# Mutating a nanobody against a Bacillota DUF2384 domain-containing protein

Target, the DUF2384 domain-containing protein: MNNEELKHKIHSMASSTLTEEIYISPVGLLMKIGVLSAKDYEDWRCGRVPYLEKVCKANLRKLSFIMKELRAYALENQLKPSWTAYNRWGVKGKKIPLRFSKSGDALIEKAYATHYVANTANNVR

Starting nanobody, numbered sequentially: QLQLVESGGGLVQAGGSMRLSCAASRNVNILISGWHRQAPGKQRELVAKIADSVTSYADSVKGRFTISRDNTKNTVYLQMNSLKVEDTAVYYCAALVPGEPDPYWGQGTQVTVSS

The predicted pose of the binder on its target:
């Protein structure tokens, strides 16, 4: 799949998500397009893998492209960004942050943790 | 932990009206709320969502259903008018709290529309 085909798929899946859910998450989009399995997501949320990108079925350049295109879609559709704190599931009494990227770069981590919420009527798409 | 409690479901005749309520157990800031429904043998689908005063509806319910929020009661409503048999489903409310990646879900309330 070339980058133009992937861009169209990302925008299509993001638009579909807005009709199906109350928000868009980068992690949810990765699952919807088939880059991240539900089992690997659970393993990551439970702390069984060291970072999300390790279990994604795409190289780092493709993941960066997906994240860029989701952000572009969000800007084009005036979605409200909302940062979230992903913590390990199944740990009682303490919050253990999860890591998304191989590098741990703060901007990459913020990008993965940013959800998008629609502030406009979205009944045509 | 935030709990969402749905109420107002039940049996109604086609053409009738029903109002669902979704009350939050604590006074917390909610970024966006929504109603989903799941009919037997079908996938869960989004029905309506509200952020502040901006609303969105599924095409199948537009013009018949109205979502609203009363912030003083921490309650989200779904007014359902001109009900059809195909509106029969379990209705779930959902809410997203700022800073939290996972939405909260109610346990669901059954709506049954008889012809």
């Amino acid at each position: 799949m070339n980058n133009e085909e992937l861009k169209h798929k990302i925008h299509s899946m993001a638009s579909s998500t807005l009709t199906e859910e109350i928000y868009i998450s980068p992690v949810g989009l990765l699952m919807k397009i088939g880059v991240l399995s539900a089992k690997d997501y659970e393993d990551w949320r439970c702390g069984r893998v060291p970072y999300l990108e390790k279990v994604c079925k795409a190289n780092l350049r493709k993941l960066s492209f997906i994240m860029k295109e989701l952000r572009a879609y969000a800007l084009e559709n005036q979605l409200k960004p909302s940062w979230t704190a992903y913590n390990r599931w199944g740990v009682k009494g303490k919050k253990i942050p999860l890591r998304f990227s191989k590098s741990g770069d703060a901007l990459i981590e913020k990008a993965y943790a940013t959800h998008y919420v629609a502030n406009t009527a979205n009944n045509v798409r | 932990q935030l709990q969402l409690v749905e109420s107002g479901g039940g049996l109604v005749q086609a053409g009738g009206s029903m109002r669902l309520s979704c009350a939050a157990s604590r006074n917390v800031n909610i970024l966006i709320s929504g109603w989903h429904r799941q009919a037997p043998g079908k996938q869960r689908e989004l029905v309506a969502k509200i952020a502040d005063s901006v609303t969105s509806y599924a095409d199948s319910v537009k013009g018949r259903f109205t979502i609203s929020r009363d912030n003083t009661k921490n309650t989200v409503y779904l007014q359902m008018n001109s009900l059809k048999v195909e509106d029969t489903a379990v209705y779930y409310c959902a809410a997203l709290v700022p800073g939290e990646p996972d939405p909260y879900w109610g346990q669901g309330t059954q709506v049954t529309v008889s012809s």

Every structure and outcome here comes from prediction, not measurement.

## Mutant 1

The nanobody's CDR3 loop takes isoleucine in place of Leu96, which rests on target Tyr23, and tryptophan in place of Pro101, which lies against target Thr84, Ala85 and Tyr86.

The mutant is predicted to bind far less strongly than the starting design, which remains the incumbent. No reliable binding arrangement emerges, perhaps because tryptophan outgrows proline's space.

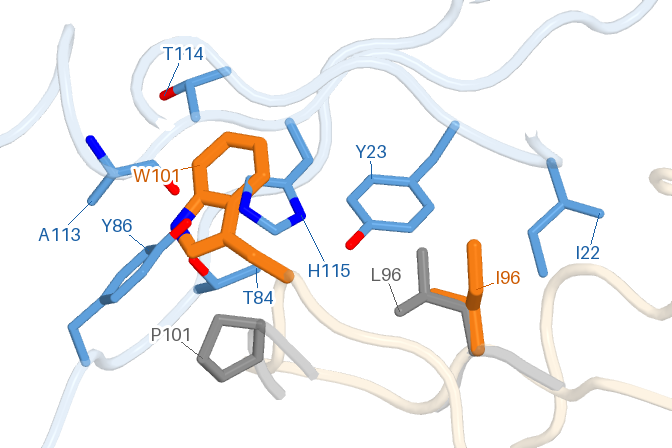
Trp101 and Ile96, overlaid on the earlier pose near target Tyr23 and Tyr86, with old side chains gray, new ones orange and target residues blue. Dashes in these pictures mark polar contacts in a single prediction; the text follows the consensus of the predictions, so the two can differ.

## Mutant 2

CDR1 takes leucine in place of Ile32, which contacts target Ile22 and Val117. CDR2 takes aspartate in place of Ser56, which grazes target Asn123.

Per the model, the pair probably impairs recognition. Leu32 keeps the same partners, while Asp56 has no lasting contact. Binder Leu46 and Lys49 both lose target Glu21, which may explain the decline.

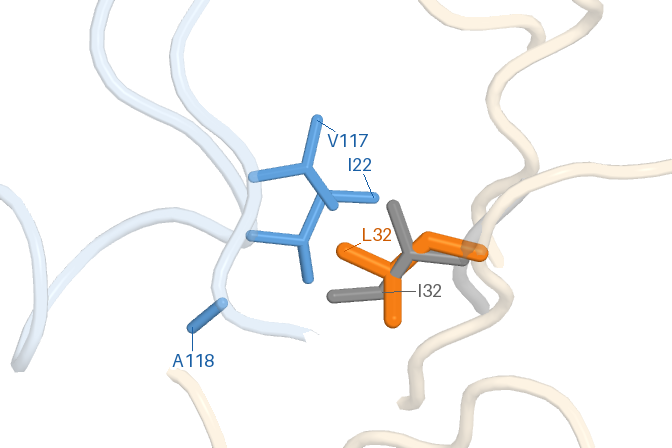
Leucine in place of Ile32, beside target Ile22 and Val117.

## Mutant 3

This mutant has alanine in place of Ser33, which brushes target Ile22, plus asparagine in place of Ala51 and aspartate in place of Ser53, CDR2 positions without regular partners.

The expectation is stronger binding, and this becomes the incumbent. Ala33 still brushes Ile22, Asp53 stays free, and Asn51 just reaches target Lys80, Val117 and Ala118. That reach may help, but the mutations' effects cannot be separated.

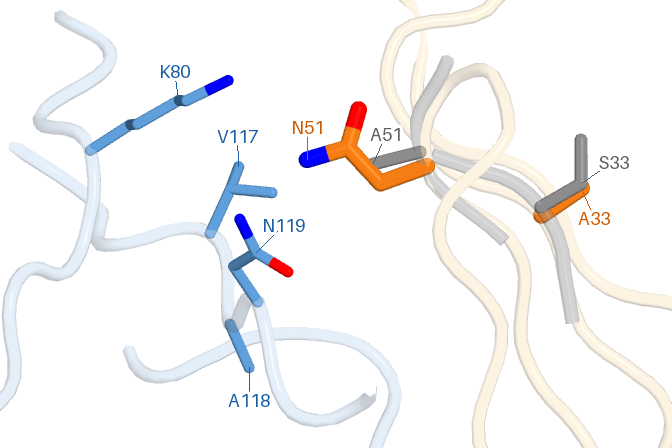
New Asn51 and Ala33, with target Lys80, Val117 and Ala118.

## Mutant 4

Leucine goes in place of Val54, which leans on target Ala121, and isoleucine in place of Pro101, which covers target Thr84 through Tyr86.

Computed binding falls far below the incumbent's, with no dependable complex to inspect. Losing proline's ring may loosen CDR3, though Leu54 could also be responsible.

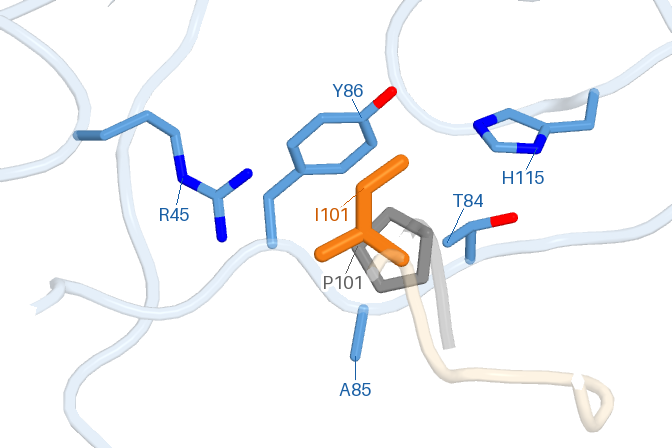
Isoleucine in place of Pro101, near target Thr84 and Tyr86.

## Mutant 5

Histidine stands in place of Leu31, which contacts target Val117. CDR3 takes methionine in place of Ala95 and threonine in place of Glu100, which skim target Ile22 and Thr84, respectively.

The model suggests severely impaired recognition and cannot place the nanobody reliably. Polar histidine may suit the target's valine poorly, or methionine may crowd the loop's base.

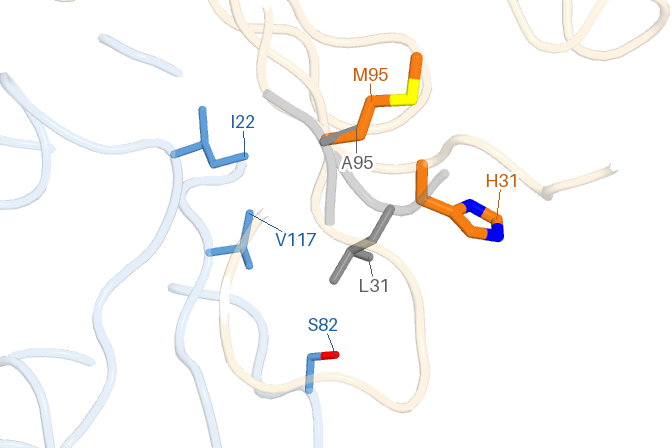
New His31 and Met95, with target Ile22 and Val117.

## Mutant 6

The mutations are alanine in place of Ile32, tyrosine in place of Ser56 and glycine in place of Pro101. On the target, the old residues meet Ile22 and Val117, Thr120, and Thr84 through Tyr86, respectively.

Binding is expected to weaken greatly. Ala32 scarcely reaches its partners, Tyr56 settles against target Thr19 and Val124, and Gly101 offers a backbone hydrogen bond to target Thr84. Lost nonpolar packing plausibly outweighs these new contacts.

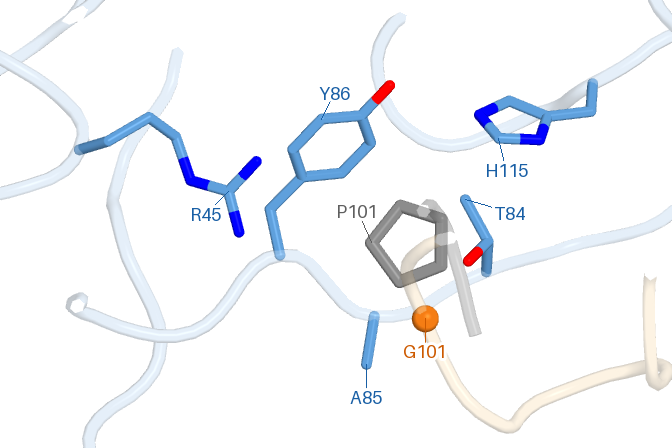
Glycine in place of Pro101, near target Thr84 and Tyr86.

## Mutant 7

Aspartate goes in place of Asn29, a CDR1 residue with no persistent contact, and asparagine in place of Ser56, which sits against target Thr120.

The mutant is predicted to bind more strongly and becomes the incumbent. Asn56 hydrogen-bonds to the target's Thr120 backbone and rests on its Asn122, while Asp29 remains unengaged. The longer amide side chain seems the likelier contributor, although neither mutation is tested alone.

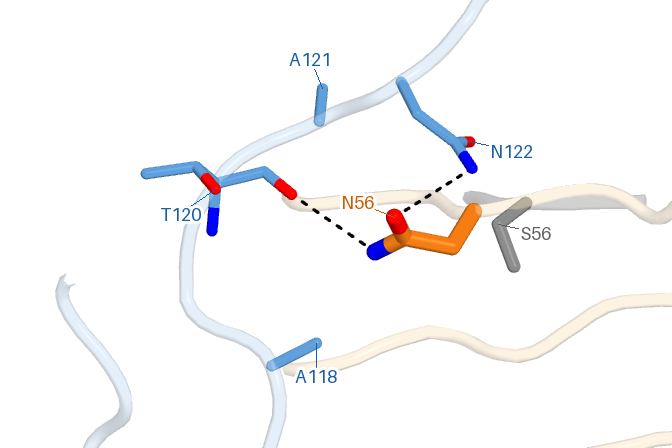
Asparagine in place of Ser56, beside target Thr120 and Asn122.

## Mutant 8

Here isoleucine is in place of Thr55, which grazes target Ala121 and Asn122, and phenylalanine in place of Leu96, which nestles against target Ile22 and Tyr23.

Per the model, recognition probably suffers badly, and the docking becomes uncertain. A rigid aromatic ring may not fit leucine's space, though Ile55 may also disturb CDR2.

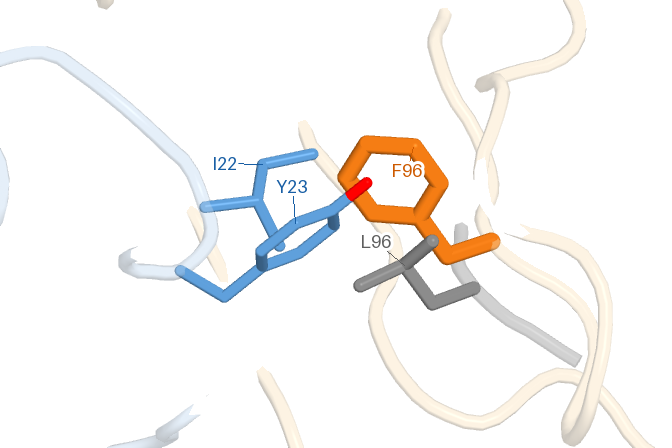
Phenylalanine in place of Leu96, beside target Ile22 and Tyr23.

## Mutant 9

This mutant carries methionine in place of Gly34, alanine in place of Val54 and alanine in place of Gly99. Gly34 brushes target Ile22, Val54 covers target Asn119 through Ala121, and Gly99 hydrogen-bonds to target Ala85, backbone to backbone.

The forecast is much weaker binding, with no trustworthy arrangement. Glycine permits tight approaches and unusual backbone angles, so either replacement could be disruptive.

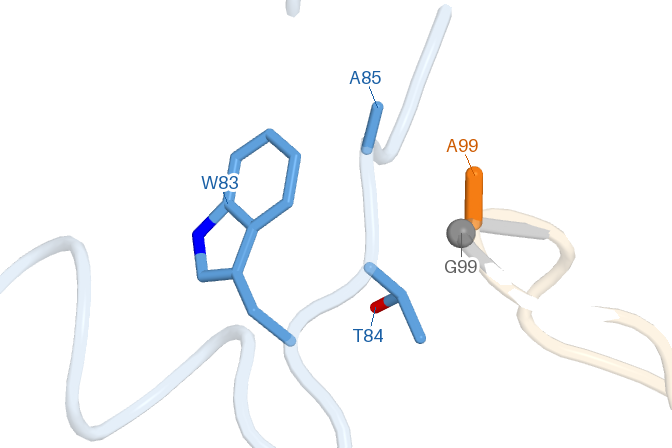
Alanine in place of Gly99, overlaid on the earlier pose near target Thr84 and Ala85.

## Mutant 10

Methionine goes in place of Val54, which lies along target Asn119 through Ala121. Tryptophan goes in place of Asp102, which forms a salt bridge with target Arg45 and a hydrogen bond with target Trp89.

Modelled binding is far weaker than the incumbent's, and the complex is unresolved. Tryptophan cannot balance arginine's charge, a likely part of the cost.

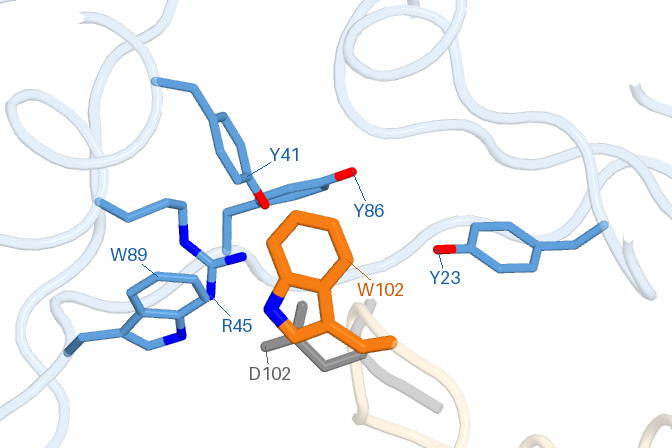
Tryptophan in place of Asp102, overlaid on the earlier pose near target Arg45 and Trp89.

## Mutant 11

The sole mutation is methionine in place of Asn56, which bonds to the target's Thr120 backbone and contacts its Asn122.

The model indicates a large loss of recognition, leaving the new contacts unknown. Methionine lacks the amide, suggesting that this site rewards a well-placed hydrogen bond over nonpolar bulk.

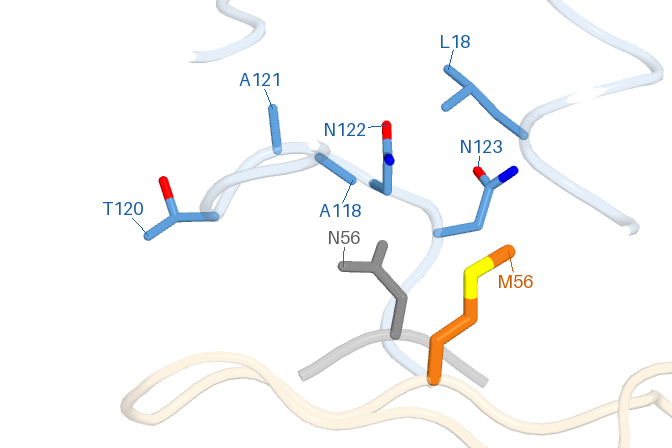
Methionine in place of Asn56, near target Thr120 and Asn122.

## Mutant 12

Asparagine stands in place of Pro101, whose ring lies on target Thr84, Ala85 and Tyr86.

This alone is expected to weaken binding drastically. No convincing complex forms, so proline's compact nonpolar ring, its restraint on the backbone, or both probably matter.

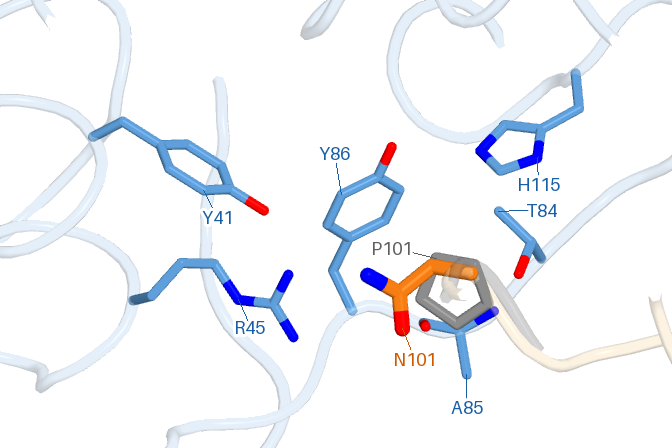
Asparagine in place of Pro101, near target Thr84 and Tyr86.

## Mutant 13

Valine goes in place of Ile32, trimming a carbon from the side chain touching target Ile22 and Val117.

The mutant is computed to bind more strongly and becomes the incumbent. Val32 keeps both partners. Binder Leu31 gains target Ser82 and binder Lys62 gains target Asn122, while binder Leu96 loses target Ile22. The smaller residue may let the surfaces settle together more comfortably.

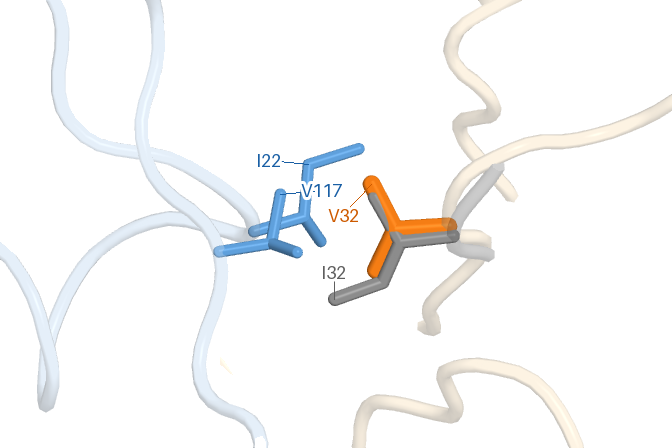
Valine in place of Ile32, beside target Ile22 and Val117.

## Mutant 14

The nanobody takes phenylalanine in place of Leu31, proline in place of Tyr57 and asparagine in place of Asp102. Leu31 contacts target Ser82 and Val117, Tyr57's backbone bonds to target Asn122, and Asp102 engages target Arg45 and Trp89.

Per the model, recognition probably drops steeply, and placement is unreliable. Asparagine's missing charge, proline's backbone constraint and phenylalanine's bulk are all plausible causes.

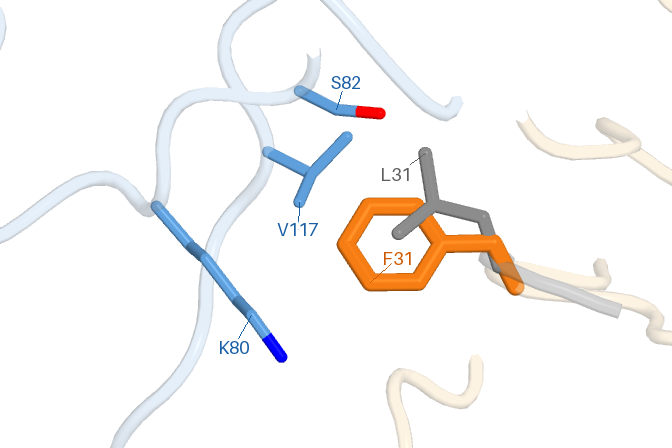
Phenylalanine in place of Leu31, near target Ser82 and Val117.

## Mutant 15

Tyrosine appears in place of both Ala33 and Asn51, with glutamate in place of Asp52. Ala33 skims target Ile22. Asn51 now hydrogen-bonds to the target's Lys80, Asn119 and Ala118 backbone, while Asp52 forms a salt bridge with that lysine.

The expectation is far weaker binding, without a credible complex. Bulky rings may disrupt this polar network, and glutamate may carry its charge too far.

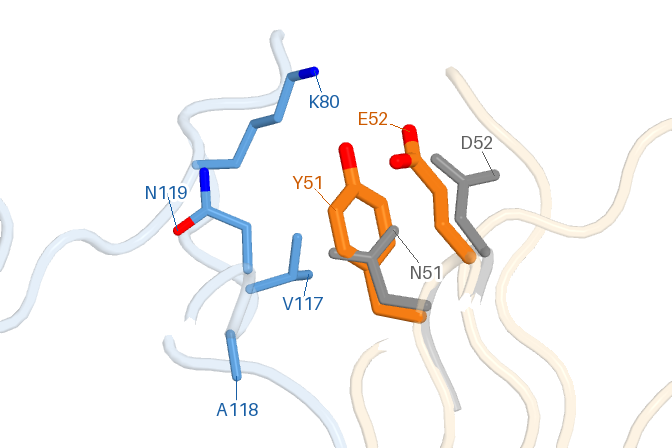
New Tyr51 and Glu52, with target Lys80 and Asn119.

## Mutant 16

Aspartate goes in place of both Ala33 and Asn56, and glycine in place of Val54. Ala33 grazes target Ile22, while Val54 and Asn56 together hold target Asn119 through Asn122.

Predicted binding trails the incumbent's by a wide margin. Asp33 still grazes Ile22, but Gly54 and Asp56 only brush target Thr120. Binder Leu31, Asn51 and Thr55 lose their links to target Ser82, Asn119 and Asn122, respectively, suggesting a general loosening.

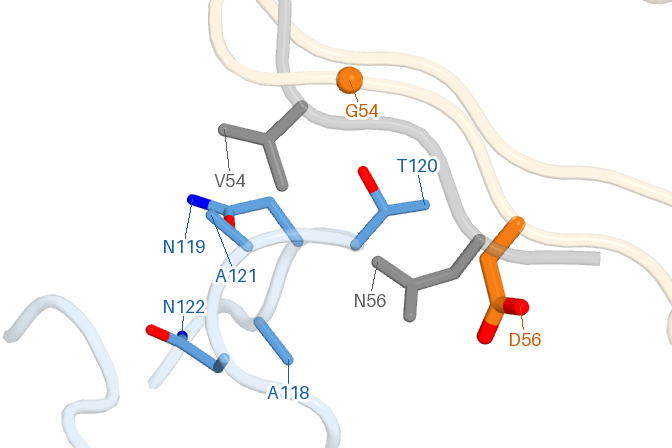
New Gly54 and Asp56, with target Asn119, Thr120 and Asn122.

## Mutant 17

This mutant has asparagine in place of the unengaged Asp29, alanine in place of Asn51 and aspartate in place of Asn56. Asn51 bonds to target Lys80, Ala118 and Asn119, and Asn56 to target Thr120.

The model points to greatly impaired recognition. Ala51 hardly reaches target Ala118, and Asn29 and Asp56 lack stable partners. Binder Val54 gains target Asn123, but binder Thr55 and Tyr57 lose their bonds to target Asn122, and Leu31 leaves target Ser82. Neither alanine's nor aspartate's side chain donates hydrogen bonds, which probably undermines CDR2.

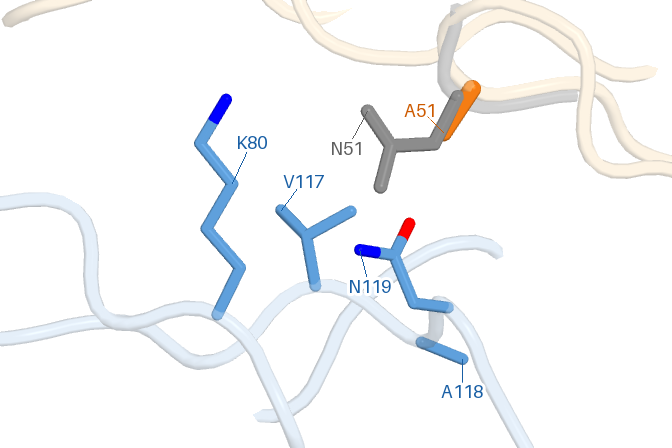
Alanine in place of Asn51, near target Lys80, Ala118 and Asn119.

## Mutant 18

CDR3 takes isoleucine in place of Leu96, leucine in place of Glu100 and valine in place of Pro103. Leu96 and Pro103 rest on target Tyr23, while Glu100 skims target Thr84.

Binding is expected to weaken sharply, and no clear arrangement emerges. The new residues are all nonpolar, hinting that shape and loop stiffness matter beyond hydrophobicity.

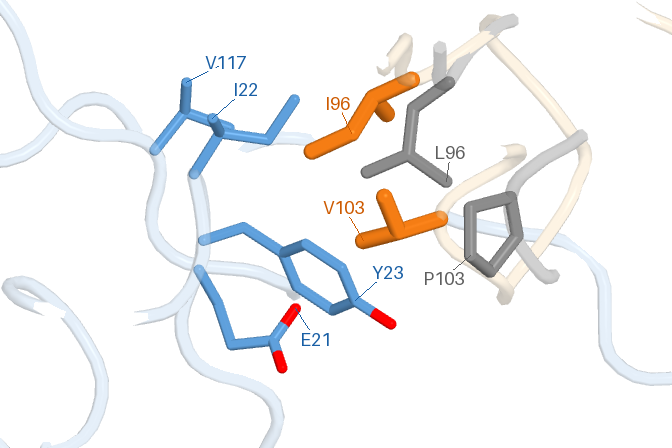
New Ile96 and Val103, with target Ile22 and Tyr23.

## Mutant 19

CDR2 takes tryptophan in place of Lys49, valine in place of Thr55 and glycine in place of Asn56. Lys49 touches target Ile22 and bonds to the target backbone at Leu18 and Glu21. Thr55 and Asn56 bond to that backbone at Asn122 and Thr120, respectively.

The mutant is predicted to bind less strongly than the incumbent. Trp49 spreads across target Ile22, Ala118 through Thr120, and Val124, but Val55 and Gly56 merely graze target Ala121. Binder Leu46 trades packing on target Thr19 for a backbone bond and gains target Ile22 and Val124, while binder Leu31 loses target Ser82 and Val117. The added packing apparently cannot repay the losses.

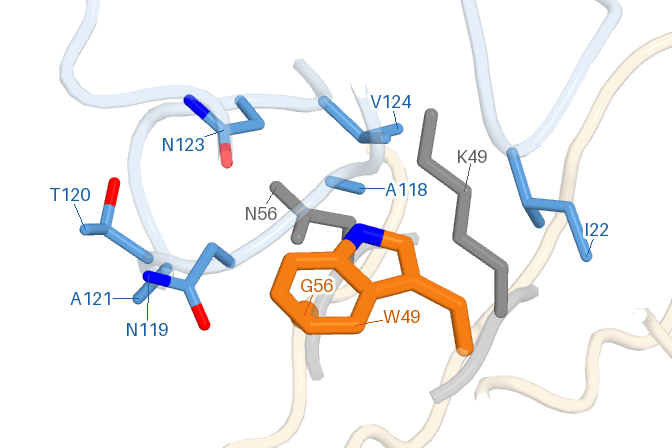
New Trp49 and Gly56, with target Ile22, Thr120 and Val124.

## What the predictions favor

Mutant 13 is the best design overall, with far better predicted binding than the start and a confidently modelled interface. It carries forward Asp29, Val32, Ala33, Asn51, Asp53 and Asn56.

Its sequence: QLQLVESGGGLVQAGGSMRLSCAASRNVDILVAGWHRQAPGKQRELVAKINDDVTNYADSVKGRFTISRDNTKNTVYLQMNSLKVEDTAVYYCAALVPGEPDPYWGQGTQVTVSS

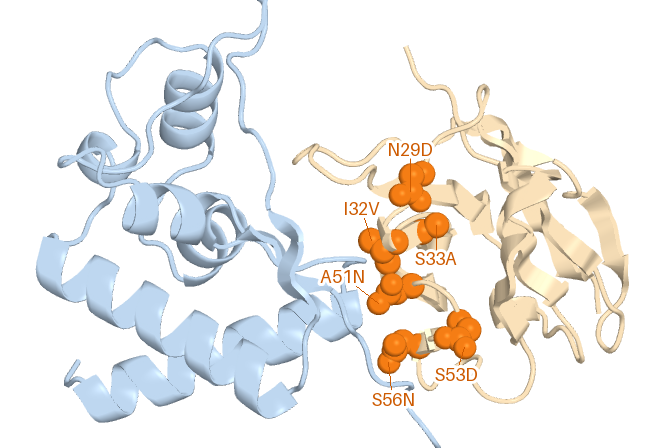
The whole complex, with the target pale blue, the binder pale orange and the mutated side chains as orange spheres.

The predictions favor modest aliphatic side chains around the target's Ile22 and Val117: leucine at binder position 31 and valine at 32. Along target Ala118 through Asn122, they favor hydrogen-bonding amides at binder positions 51 and 56, supported by Val54's packing and backbone bonds from Thr55 and Tyr57. Acidic binder residues Asp52 and Asp102 pair with target Lys80 and Arg45, respectively.

In CDR3, the predictions favor keeping Pro101, along with Gly99 against target Ala85, and Leu96 and Pro103 against target Tyr23. Binder His36, Leu46 and Lys49 hold target Leu18 through Ile22, although the first two are never varied.

The clearest things to avoid are losing Pro101's ring or Asn56's amide, since a single mutation at either sharply lowers predicted binding. Combined mutations also argue, less directly, against adding bulky aromatics, replacing the interface glycines, putting a negative charge at position 56 or removing the one at 102.